# Reading a Nanobody Interface Loop by Loop

The target is a DUF1330 domain-containing protein from a Chloroflexota bacterium, and the binder is a nanobody.

Target sequence: MSAYVIAQFDVNDVDMYYEYASKIFETTKGYGGRILAANDAEVREGSIPHLRTIVGEFPSLEKARAWYESEGYQAIIGLRHNSTTGHLFMVEGLVMPPRDNKAGE

Starting nanobody sequence: QVQLVESGGGVVQTGDSLMLSCTVSGHTSSIPAMGWFRQTPRKQREFVAAIIVGFGLTIYGNSVKGRFTVSRDNAKNMVYLRMNSLKPEDTAVYFCAVREGSSSGLEDPDKYNYWGQGTQVTVSS

In silico complex, binder last:
């Protein structure tokens, strides 16, 4: 079952953030991670404090945690912390119950 | 070998808009960032704008903030500079440039590996 790493932030130092963004892809490969989205959120309802939204996908929450704690990612995490203001969080993907050809309703 | 071709320059009036384009062909070794620079005969090359290709993240020189927008068309491998509210002081040769690598210094022309030949923009009073 997949897991998602979601970050939402403002970029305060675009130059330093570029260094981070250039390096992050290699950190995720050993953990099966890939970047699905990297753009400003389109707000349809409510408000959010930070528009830039990154969505990464991993094969499992365990893999996402291992990536985050990895020596490779931890070596570059300071670039993100010092160039952005915002949040990073993880969400486990849906585990859909098996369908027995139809629920009948 | 990377090649860069700018187009869209010309003569316009104060207050007009103009869009420059840059086609990037050939191979790059990393996620590229692309910059626009401009130069007049009596001044050093000035940073105008840059975009981190693939992420859409942009940075602007102080003299153009709020008036210029850099963007990318992934399907055509083209990068654009839309220039609004043009002023006579925007008159210059505009260059696009591409860099490789992950270092900081997006505004530093010495960090850019490949350059176009430039396109003239002239803004009349």
């Amino acid at each position: 079952m997949s897991a998602y790493v979601i970050a939402q932030f403002d970029v305060n130092d675009v130059d330093m953030y570029y260094e981070y963004a250039s390096k992050i892809f290699e950190t995720t490969k050993g953990y099966g991670g890939r970047i699905l989205a990297a753009n400003d959120a389109e707000v349809r309802e409510g408000s959010i404090p930070h528009l830039r939204t990154i969505v990464g996908e991993f094969p499992s929450l365990e893999k996402a945690r291992a990536w985050y704690e990895s020596e490779g990612y931890q070596a570059i995490i300071g670039l993100r912390h010092n160039s952005t203001t915002g949040h990073l969080f993880m969400v486990e993907g849906l585990v859909m119950p098996p369908r027995d050809n139809k629920a009948g309703e | 070998q990377v090649q860069l071709v700018e187009s869209g320059g010309g003569v316009v009036q104060t207050g007009d808009s103009l869009m420059l384009s840059c086609t990037v062909s050939g191979h790059t070794s990393s996620i590229p960032a692309m910059g626009w620079f401009r130069q007049t005969p009596r001044k050093q090359r000035e940073f105008v704008a840059a975009i981190i290709v693939g992420f859409g993240l942009t940075i602007y020189g102080n003299s153009v903030k709020g008036r210029f927008t850099v963007s990318r068309d992934n399907a055509k491998n083209m990068v654009y500079l839309r220039m609004n509210s043009l002023k006579p002081e925007d008159t210059a040769v505009y260059f696009c440039a591409v860099r490789e690598g992950s270092s900081s210094g997006l505004e530093d022309p010495d960090k850019y590996n490949y350059w176009g030949q430039g396109t003239q923009v002239t803004v009349s009073s």

Every structure and every binding outcome here is computed, with effects predicted by scoring modelled interfaces; nothing is measured.

## CDR2 and CDR3

Problem: The starting nanobody is the first working design. Its CDR2 carries Ile59. Explain how phenylalanine in place of Ile59 changes predicted binding to the target.

Solution: It is predicted to erode binding, so Ile59 stays. The model finds no dependable docking for either version, so no contact can be credited or blamed. Phenylalanine is bulkier and aromatic, which may suit this spot less well, but that is only an inference.

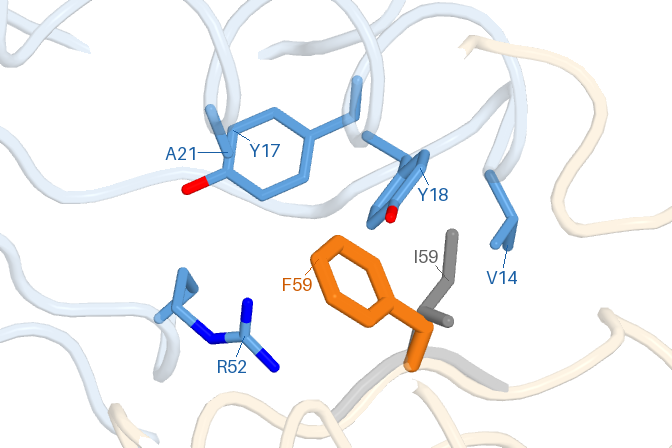
Phenylalanine (orange) in place of the binder's Ile59 (gray), with the target's Val14, Tyr17, Tyr18, Ala21 and Arg52 in blue. The close-ups each come from a single predicted structure, whose polar contacts are dashed; the text goes by what most predictions agree on, which may be fewer bonds.

Problem: The next round makes three edits at once: tryptophan in place of Gly56 in CDR2, and arginine in place of Ser102 and asparagine in place of Ser104 in CDR3. Predict the consequence for target engagement.

Solution: Probably weaker engagement, and the working design is unchanged. Again neither version docks reliably in the model, so the contacts cannot say why. The three edits arrive together, and none can be singled out.

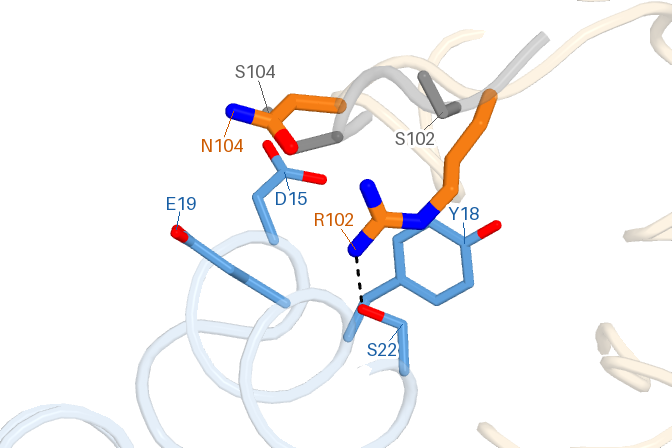
Arginine in place of the binder's Ser102 and asparagine in place of Ser104, near the target's Asp15, Tyr18, Glu19 and Ser22.

Problem: Now tryptophan replaces Phe55 in CDR2, while isoleucine replaces Ser102 and glycine replaces Ser103 in CDR3. Can you tell whether this trio improves or worsens predicted binding?

Solution: It worsens it, according to the model, and all three edits are dropped. There is still no trustworthy docking before or after, so the cause stays open, as does each edit's share in it.

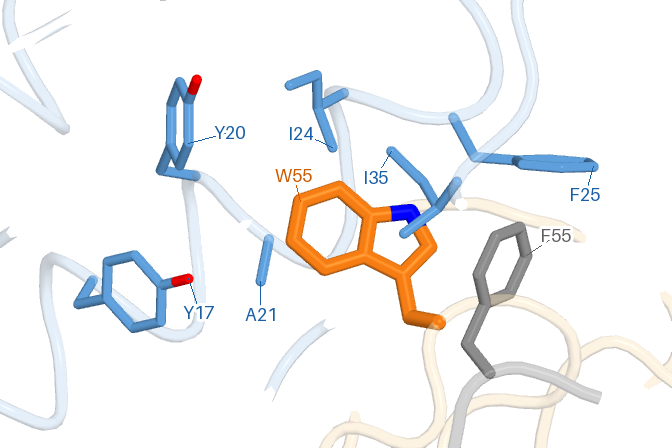
Tryptophan in place of the binder's Phe55, with the target's Tyr17, Tyr20, Ala21, Ile24, Phe25 and Ile35.

Problem: This round returns to two of those positions, with asparagine in place of Gly56 in CDR2 and lysine in place of Ser104 in CDR3. Does the pair make the binder stick better to the target?

Solution: Yes, predicted binding improves, and both edits enter the working design. A confident interface now appears. The side chain of Asn56 hydrogen-bonds to the target's backbone at Ala38 and rests against that residue, while Asn56's own backbone bonds to the target's Arg52. Lys104 lies against the target's Asp15, where its positive charge probably suits the acidic neighbor. The two edits share the credit.

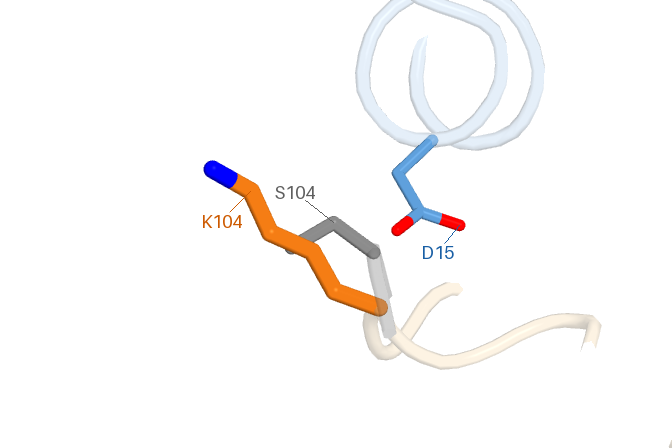
Lysine in place of the binder's Ser104, beside the target's Asp15.

Problem: Three CDR3 edits follow: lysine in place of Arg99, proline in place of Gly105 and lysine in place of Glu107. Do they do anything to predicted binding at all?

Solution: Yes, they are expected to strengthen it, and all three are carried forward. The contacts do not explain this. Arg99 both hydrogen-bonds to and packs against the target's Tyr18, and Lys99 keeps only the packing. Gly105 offers a backbone hydrogen bond to the target's Asp15, whereas Pro105 only grazes that residue. Position 107 has no lasting contact either way, and the binder's Leu57 even loses its packing on the target's Arg52.

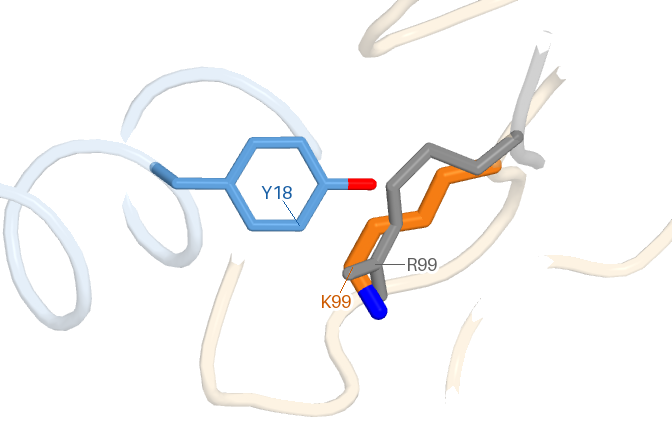
Lysine in place of the binder's Arg99, beside the target's Tyr18.

## CDR1

Problem: Attention moves to CDR1. Explain how glycine in place of Ser30 changes predicted binding.

Solution: It is predicted to weaken binding, so Ser30 stays. Neither residue holds a lasting contact with the target, so any effect must be indirect. Nearby, the binder's Ile31 gains a backbone hydrogen bond to the target's Tyr18, but Pro32 loses its packing there, and Asn56 loses both its side-chain hydrogen bond and its packing at Ala38. Glycine's extra flexibility may loosen the loop.

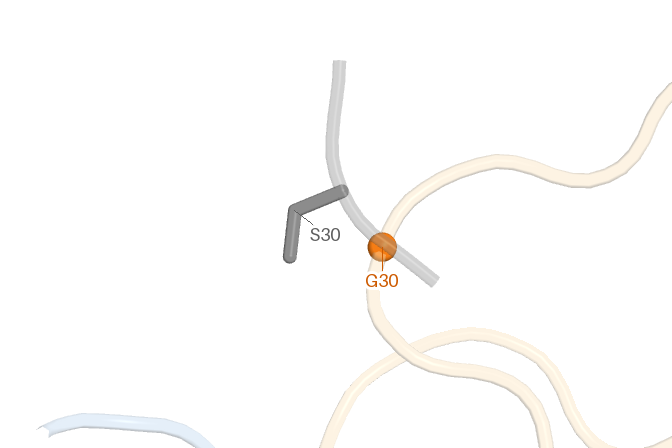
Glycine in place of the binder's Ser30, with no target residue close enough to be drawn.

Problem: Two residues along, valine takes the place of Pro32. Predict the consequence for target engagement.

Solution: Probably stronger engagement, and Val32 joins the working design. Pro32 touches the target's Tyr18 and Ser22; Val32 keeps only Tyr18. The whole pose shifts, however. The binder's Phe55 and Ser102 now reach Tyr18, and Leu57 regains Arg52, at the cost of Ala33's contact with Tyr18 and Phe55's contacts with the target's Ile24 and Ile54. The gain seems to come from this rearrangement more than from Val32's own contacts.

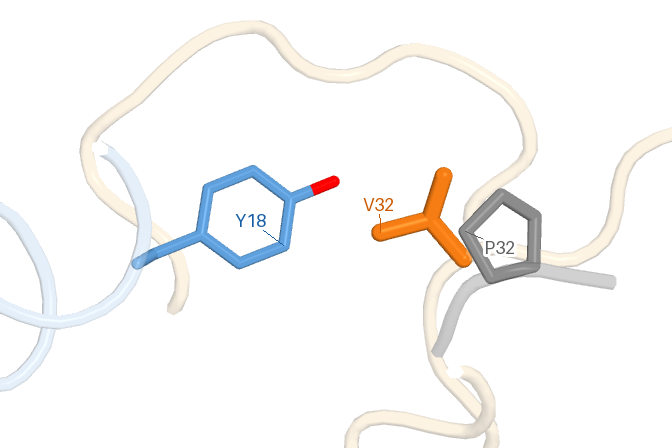
Valine in place of the binder's Pro32, beside the target's Tyr18.

## CDR2 and CDR3 together

Problem: Tyrosine replaces Leu57 in CDR2, and in CDR3 serine replaces Pro105 and phenylalanine replaces Leu106. Does this set improve or worsen predicted binding?

Solution: It worsens it by a large margin, and the set is discarded. Tyr57 trades the target's Tyr17 for Val11 while keeping Arg52. Ser105 gains a backbone hydrogen bond to Asp15, but Phe106 gives up the one Leu106 makes to the same residue, though it still packs on Val14 and Tyr18. The binder's Val32 and Ser102 also come away from Tyr18, a loss that may matter. The edits cannot be told apart here.

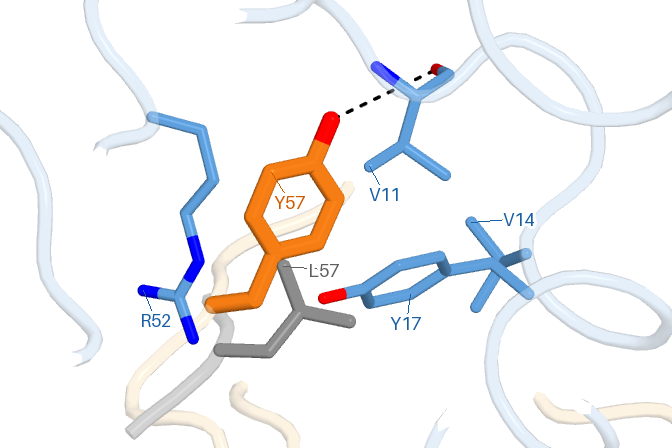
Tyrosine in place of the binder's Leu57, with the target's Val11, Val14, Tyr17 and Arg52.

Problem: The next trio is tyrosine in place of Phe55, glutamate in place of Leu57 and serine in place of Lys104. Does it make the binder stick better?

Solution: No, predicted binding becomes far worse, and the working design stands. The old residues all have work to do: Phe55 packs on the target's Tyr18 and Ala21 and bonds through its backbone to Arg52, Leu57 packs on Tyr17 and Arg52, and Lys104 packs on Asp15 and forms a salt bridge with Glu19. With the edits, no reliable docking remains. Uncharged serine cannot form that salt bridge, which may be part of the trouble, but the blame is shared.

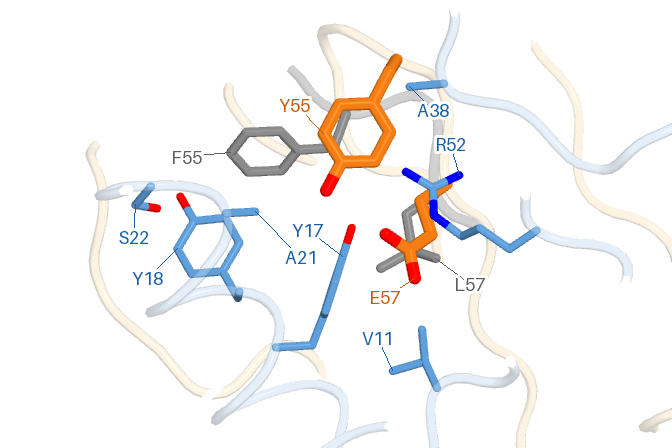
Tyrosine in place of the binder's Phe55 and glutamate in place of Leu57, with the target's Val11, Tyr17, Tyr18, Ala21, Ser22, Ala38 and Arg52.

Problem: Two CDR3 neighbors change together, lysine in place of Pro105 and tryptophan in place of Leu106. Does this do anything to predicted binding?

Solution: Yes, it is expected to weaken it greatly, and neither edit is kept. Lys105 finds no lasting contact. Trp106 hydrogen-bonds to the target's Asp15 through its side chain and still packs on Tyr18, but loses Val14 and the backbone bond to Asp15. Elsewhere Thr58 gains a bond to the target's Asp40, while Val32 and Ser102 leave Tyr18 and Lys104 loses its salt bridge with Glu19. Tryptophan's bulk may push the loop out of place.

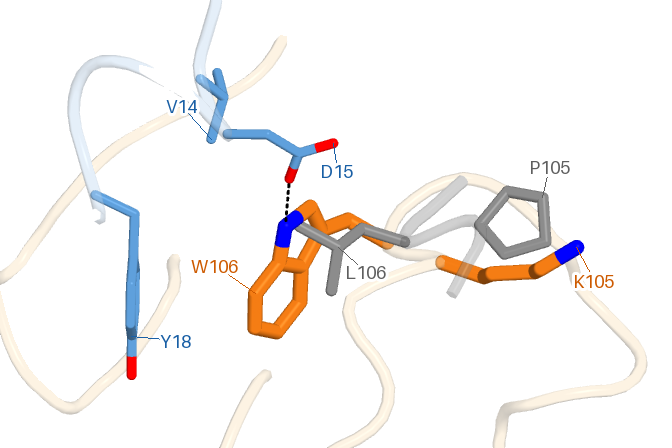
Lysine in place of the binder's Pro105 and tryptophan in place of Leu106, with the target's Val14, Asp15 and Tyr18.

## Single positions in CDR2 and CDR3

Problem: Phenylalanine in place of Leu106 now comes alone. Explain how it changes predicted binding.

Solution: It is predicted to leave binding about as it is, and Leu106 stays. Phe106 keeps the backbone hydrogen bond to the target's Asp15 and the packing on Tyr18, exchanging Val14 for packing on Asp15. Lys104 adds a side-chain bond to Asp15's backbone. Both residues are sizable and hydrophobic, which probably explains why they are interchangeable here.

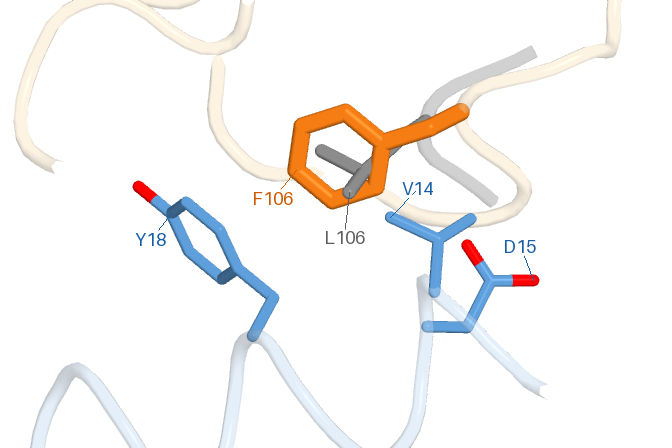
Phenylalanine in place of the binder's Leu106, with the target's Val14, Asp15 and Tyr18.

Problem: Tyrosine in place of Phe55 also gets a round to itself. Predict the consequence for target engagement.

Solution: Probably much weaker engagement, so Phe55 stays. The confident pose vanishes, and with it Phe55's packing on the target's Tyr18 and Ala21. Tyrosine is essentially phenylalanine plus a hydroxyl, so the added polar group is the likely culprit. This edit alone is enough for a large predicted loss.

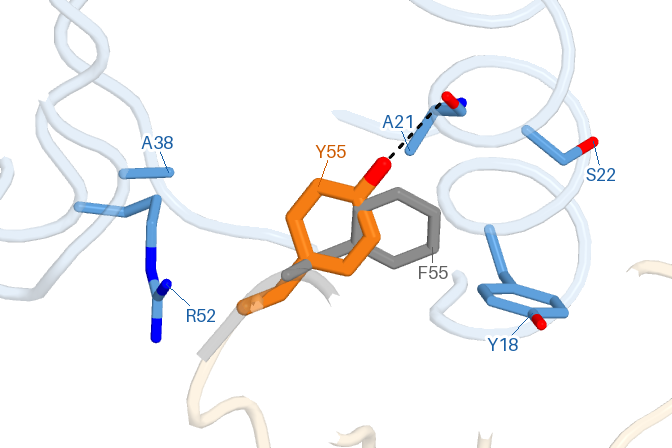
Tyrosine in place of the binder's Phe55, with the target's Tyr18, Ala21, Ser22, Ala38 and Arg52.

Problem: Methionine takes the place of Ile59 in CDR2. Does it improve or worsen predicted binding?

Solution: It worsens it severely, and Ile59 stays. Ile59 packs on the target's Val14; with Met59 no dependable docking is left. Methionine is hydrophobic too, but longer and more flexible, so shape may count here as well as greasiness.

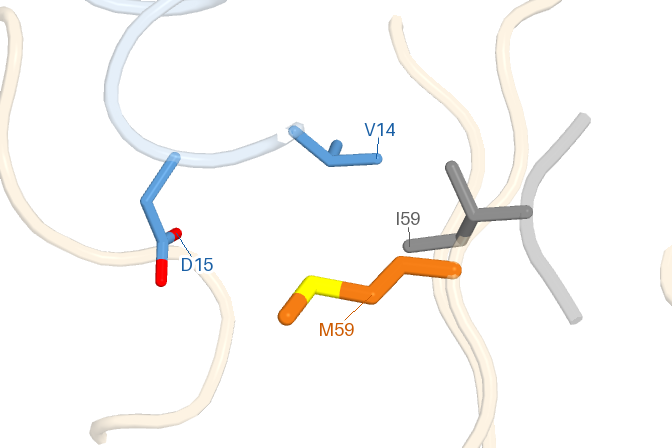
Methionine in place of the binder's Ile59, near the target's Val14 and Asp15.

Problem: Methionine replaces Leu57 while tryptophan replaces Leu106. Does the pair make the binder stick better?

Solution: No, predicted binding is far worse, and both leucines remain. Their contacts with the target's Tyr17 and Arg52 (Leu57) and Val14, Tyr18 and Asp15 (Leu106) disappear along with the confident pose. Tryptophan's size is again a possible cause, but the pair does not separate the two effects.

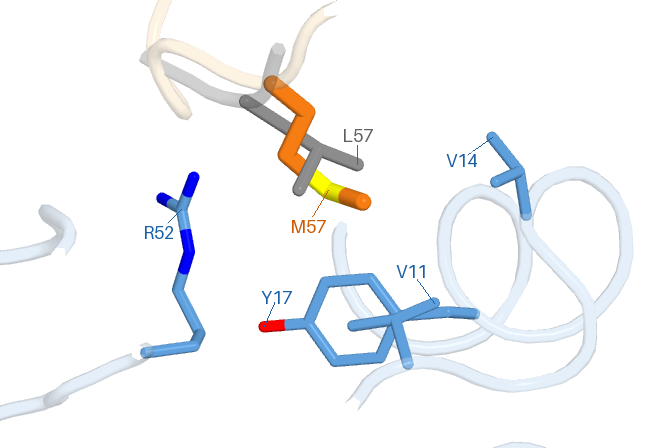
Methionine in place of the binder's Leu57, with the target's Val11, Val14, Tyr17 and Arg52.

Problem: Arginine in place of Lys99 restores the starting residue. Does that do anything to predicted binding?

Solution: Not really; it is predicted to be neutral, and Lys99 stays. In the current pose neither residue has a lasting contact with the target, and both carry a positive charge, so little change is unsurprising.

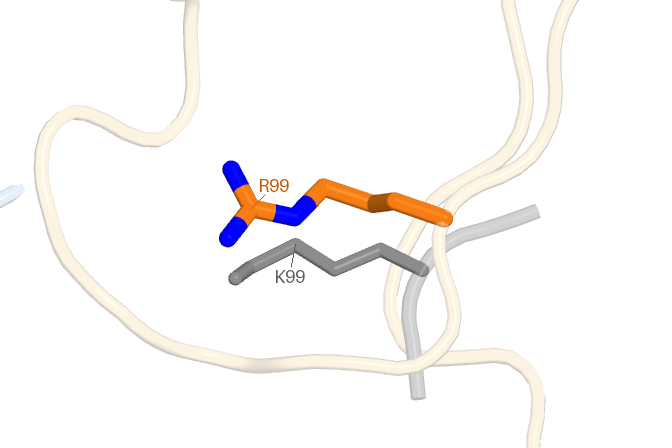
Arginine in place of the binder's Lys99, with no target residue close enough to be drawn.

Problem: In CDR3, aspartate replaces Ser102 and phenylalanine replaces Leu106. Explain how the pair changes predicted binding.

Solution: It is predicted to boost binding, and both edits are carried forward. Asp102 packs on the target's Tyr18 just as Ser102 does. Phe106 keeps Tyr18 and the backbone bond to Asp15 but loses Val14. Since Phe106 alone looks neutral, the gain points to Asp102 or to the combination, though the contacts do not show how it arises.

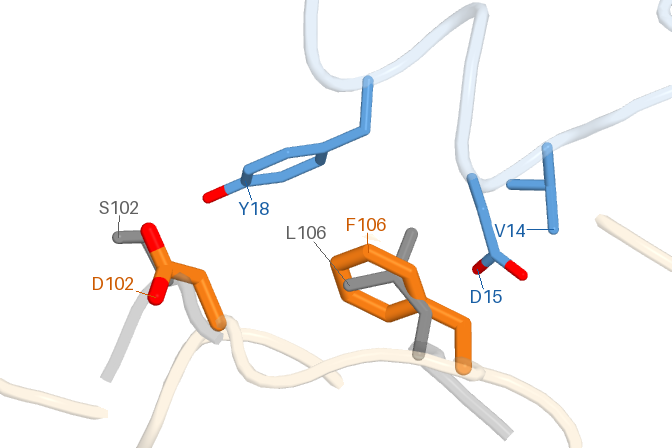
Aspartate in place of the binder's Ser102 and phenylalanine in place of Leu106, with the target's Val14, Asp15 and Tyr18.

## The CDR2 stretch from 55 to 58

Problem: Three adjacent residues change: tryptophan in place of Phe55, threonine in place of Asn56 and glycine in place of Leu57. Predict the consequence for target engagement.

Solution: Probably weaker engagement, and the trio is dropped. Trp55 moves from the target's Tyr18 to Ile35 and Ala38, keeps Ala21 and loses its backbone bond to Arg52. Thr56 gains packing on Tyr17 and Tyr18 but loses Asn56's side-chain bond to Asn39. Gly57, with no side chain to pack, gives up Val11 and Tyr17 and only skims Arg52. Thr58's new backbone bond to Arg52 does not make up for it.

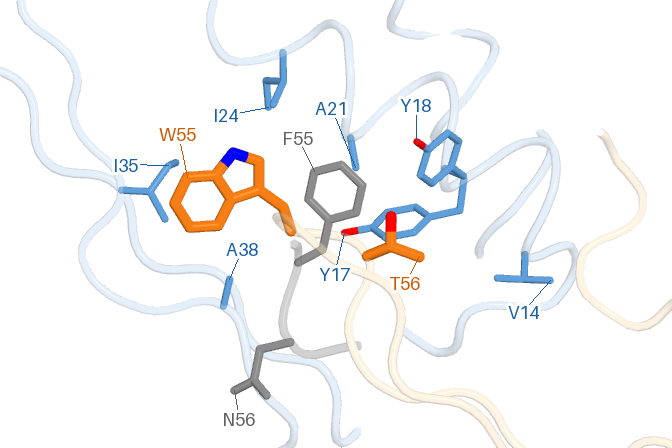
Tryptophan in place of the binder's Phe55 and threonine in place of Asn56, with the target's Val14, Tyr17, Tyr18, Ala21, Ile24, Ile35 and Ala38.

Problem: Leucine replaces Phe55 and lysine replaces Thr58 in CDR2, while serine replaces Asp108 in CDR3. Does this improve or worsen predicted binding?

Solution: It improves it, and all three edits are kept. Leu55 holds Phe55's contacts with the target's Tyr18, Ala21 and Arg52 and adds Tyr17, as a hydrophobic side chain plausibly would. Position 58 merely brushes Asp40 before and after, and position 108 touches nothing lasting. Asn56's side chain swaps Asn39 for the backbone of Ala38, and Lys104 gains a bond to Asp15's backbone. Credit remains shared.

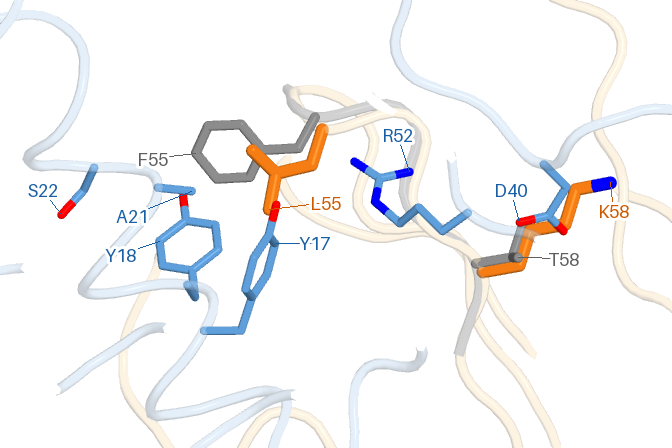
Leucine in place of the binder's Phe55 and lysine in place of Thr58, with the target's Tyr17, Tyr18, Ala21, Ser22, Asp40 and Arg52.

This last working design is the best overall, with predicted binding far better than the start's and a confident modelled interface.

Final nanobody sequence: QVQLVESGGGVVQTGDSLMLSCTVSGHTSSIVAMGWFRQTPRKQREFVAAIIVGLNLKIYGNSVKGRFTVSRDNAKNMVYLRMNSLKPEDTAVYFCAVKEGDSKPFKSPDKYNYWGQGTQVTVSS

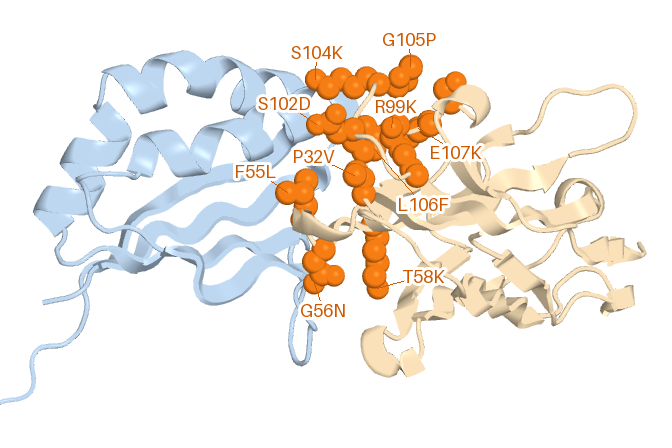
The whole final complex, with the target in pale blue, the binder in pale orange and the side chains that differ from the start as orange spheres.

## What this target wants from a binder

The predictions favor a hydrophobic CDR2 surface against the target's helical Tyr17, Tyr18 and Ala21. Position 55 should be hydrophobic: phenylalanine works and leucine sits in the best design, while tyrosine alone is costly and tryptophan appears only in losing sets. Leucine is the safe choice at 57, since tyrosine, glutamate, methionine and glycine all fare badly, though always in company. Isoleucine is favored at 59, against Val14; phenylalanine and methionine each lose on their own. Ile52, never edited, and Val32 in CDR1 add packing on Tyr18.

Polar and charged groups belong around that surface. Asn56 reaches Ala38 with its side chain and Arg52 with its backbone. Lys104 answers the acidic Asp15 and Glu19, so a positive charge is favored there. Asp102 accompanies a gain while resting on Tyr18, for reasons that stay unclear. Position 106 accepts leucine or phenylalanine, but tryptophan is best avoided, having appeared only in two pairs with large predicted losses. Lysine and arginine look equivalent at 99. Finally, Ser30 is worth keeping: a residue without lasting contacts can still matter to the predicted fit.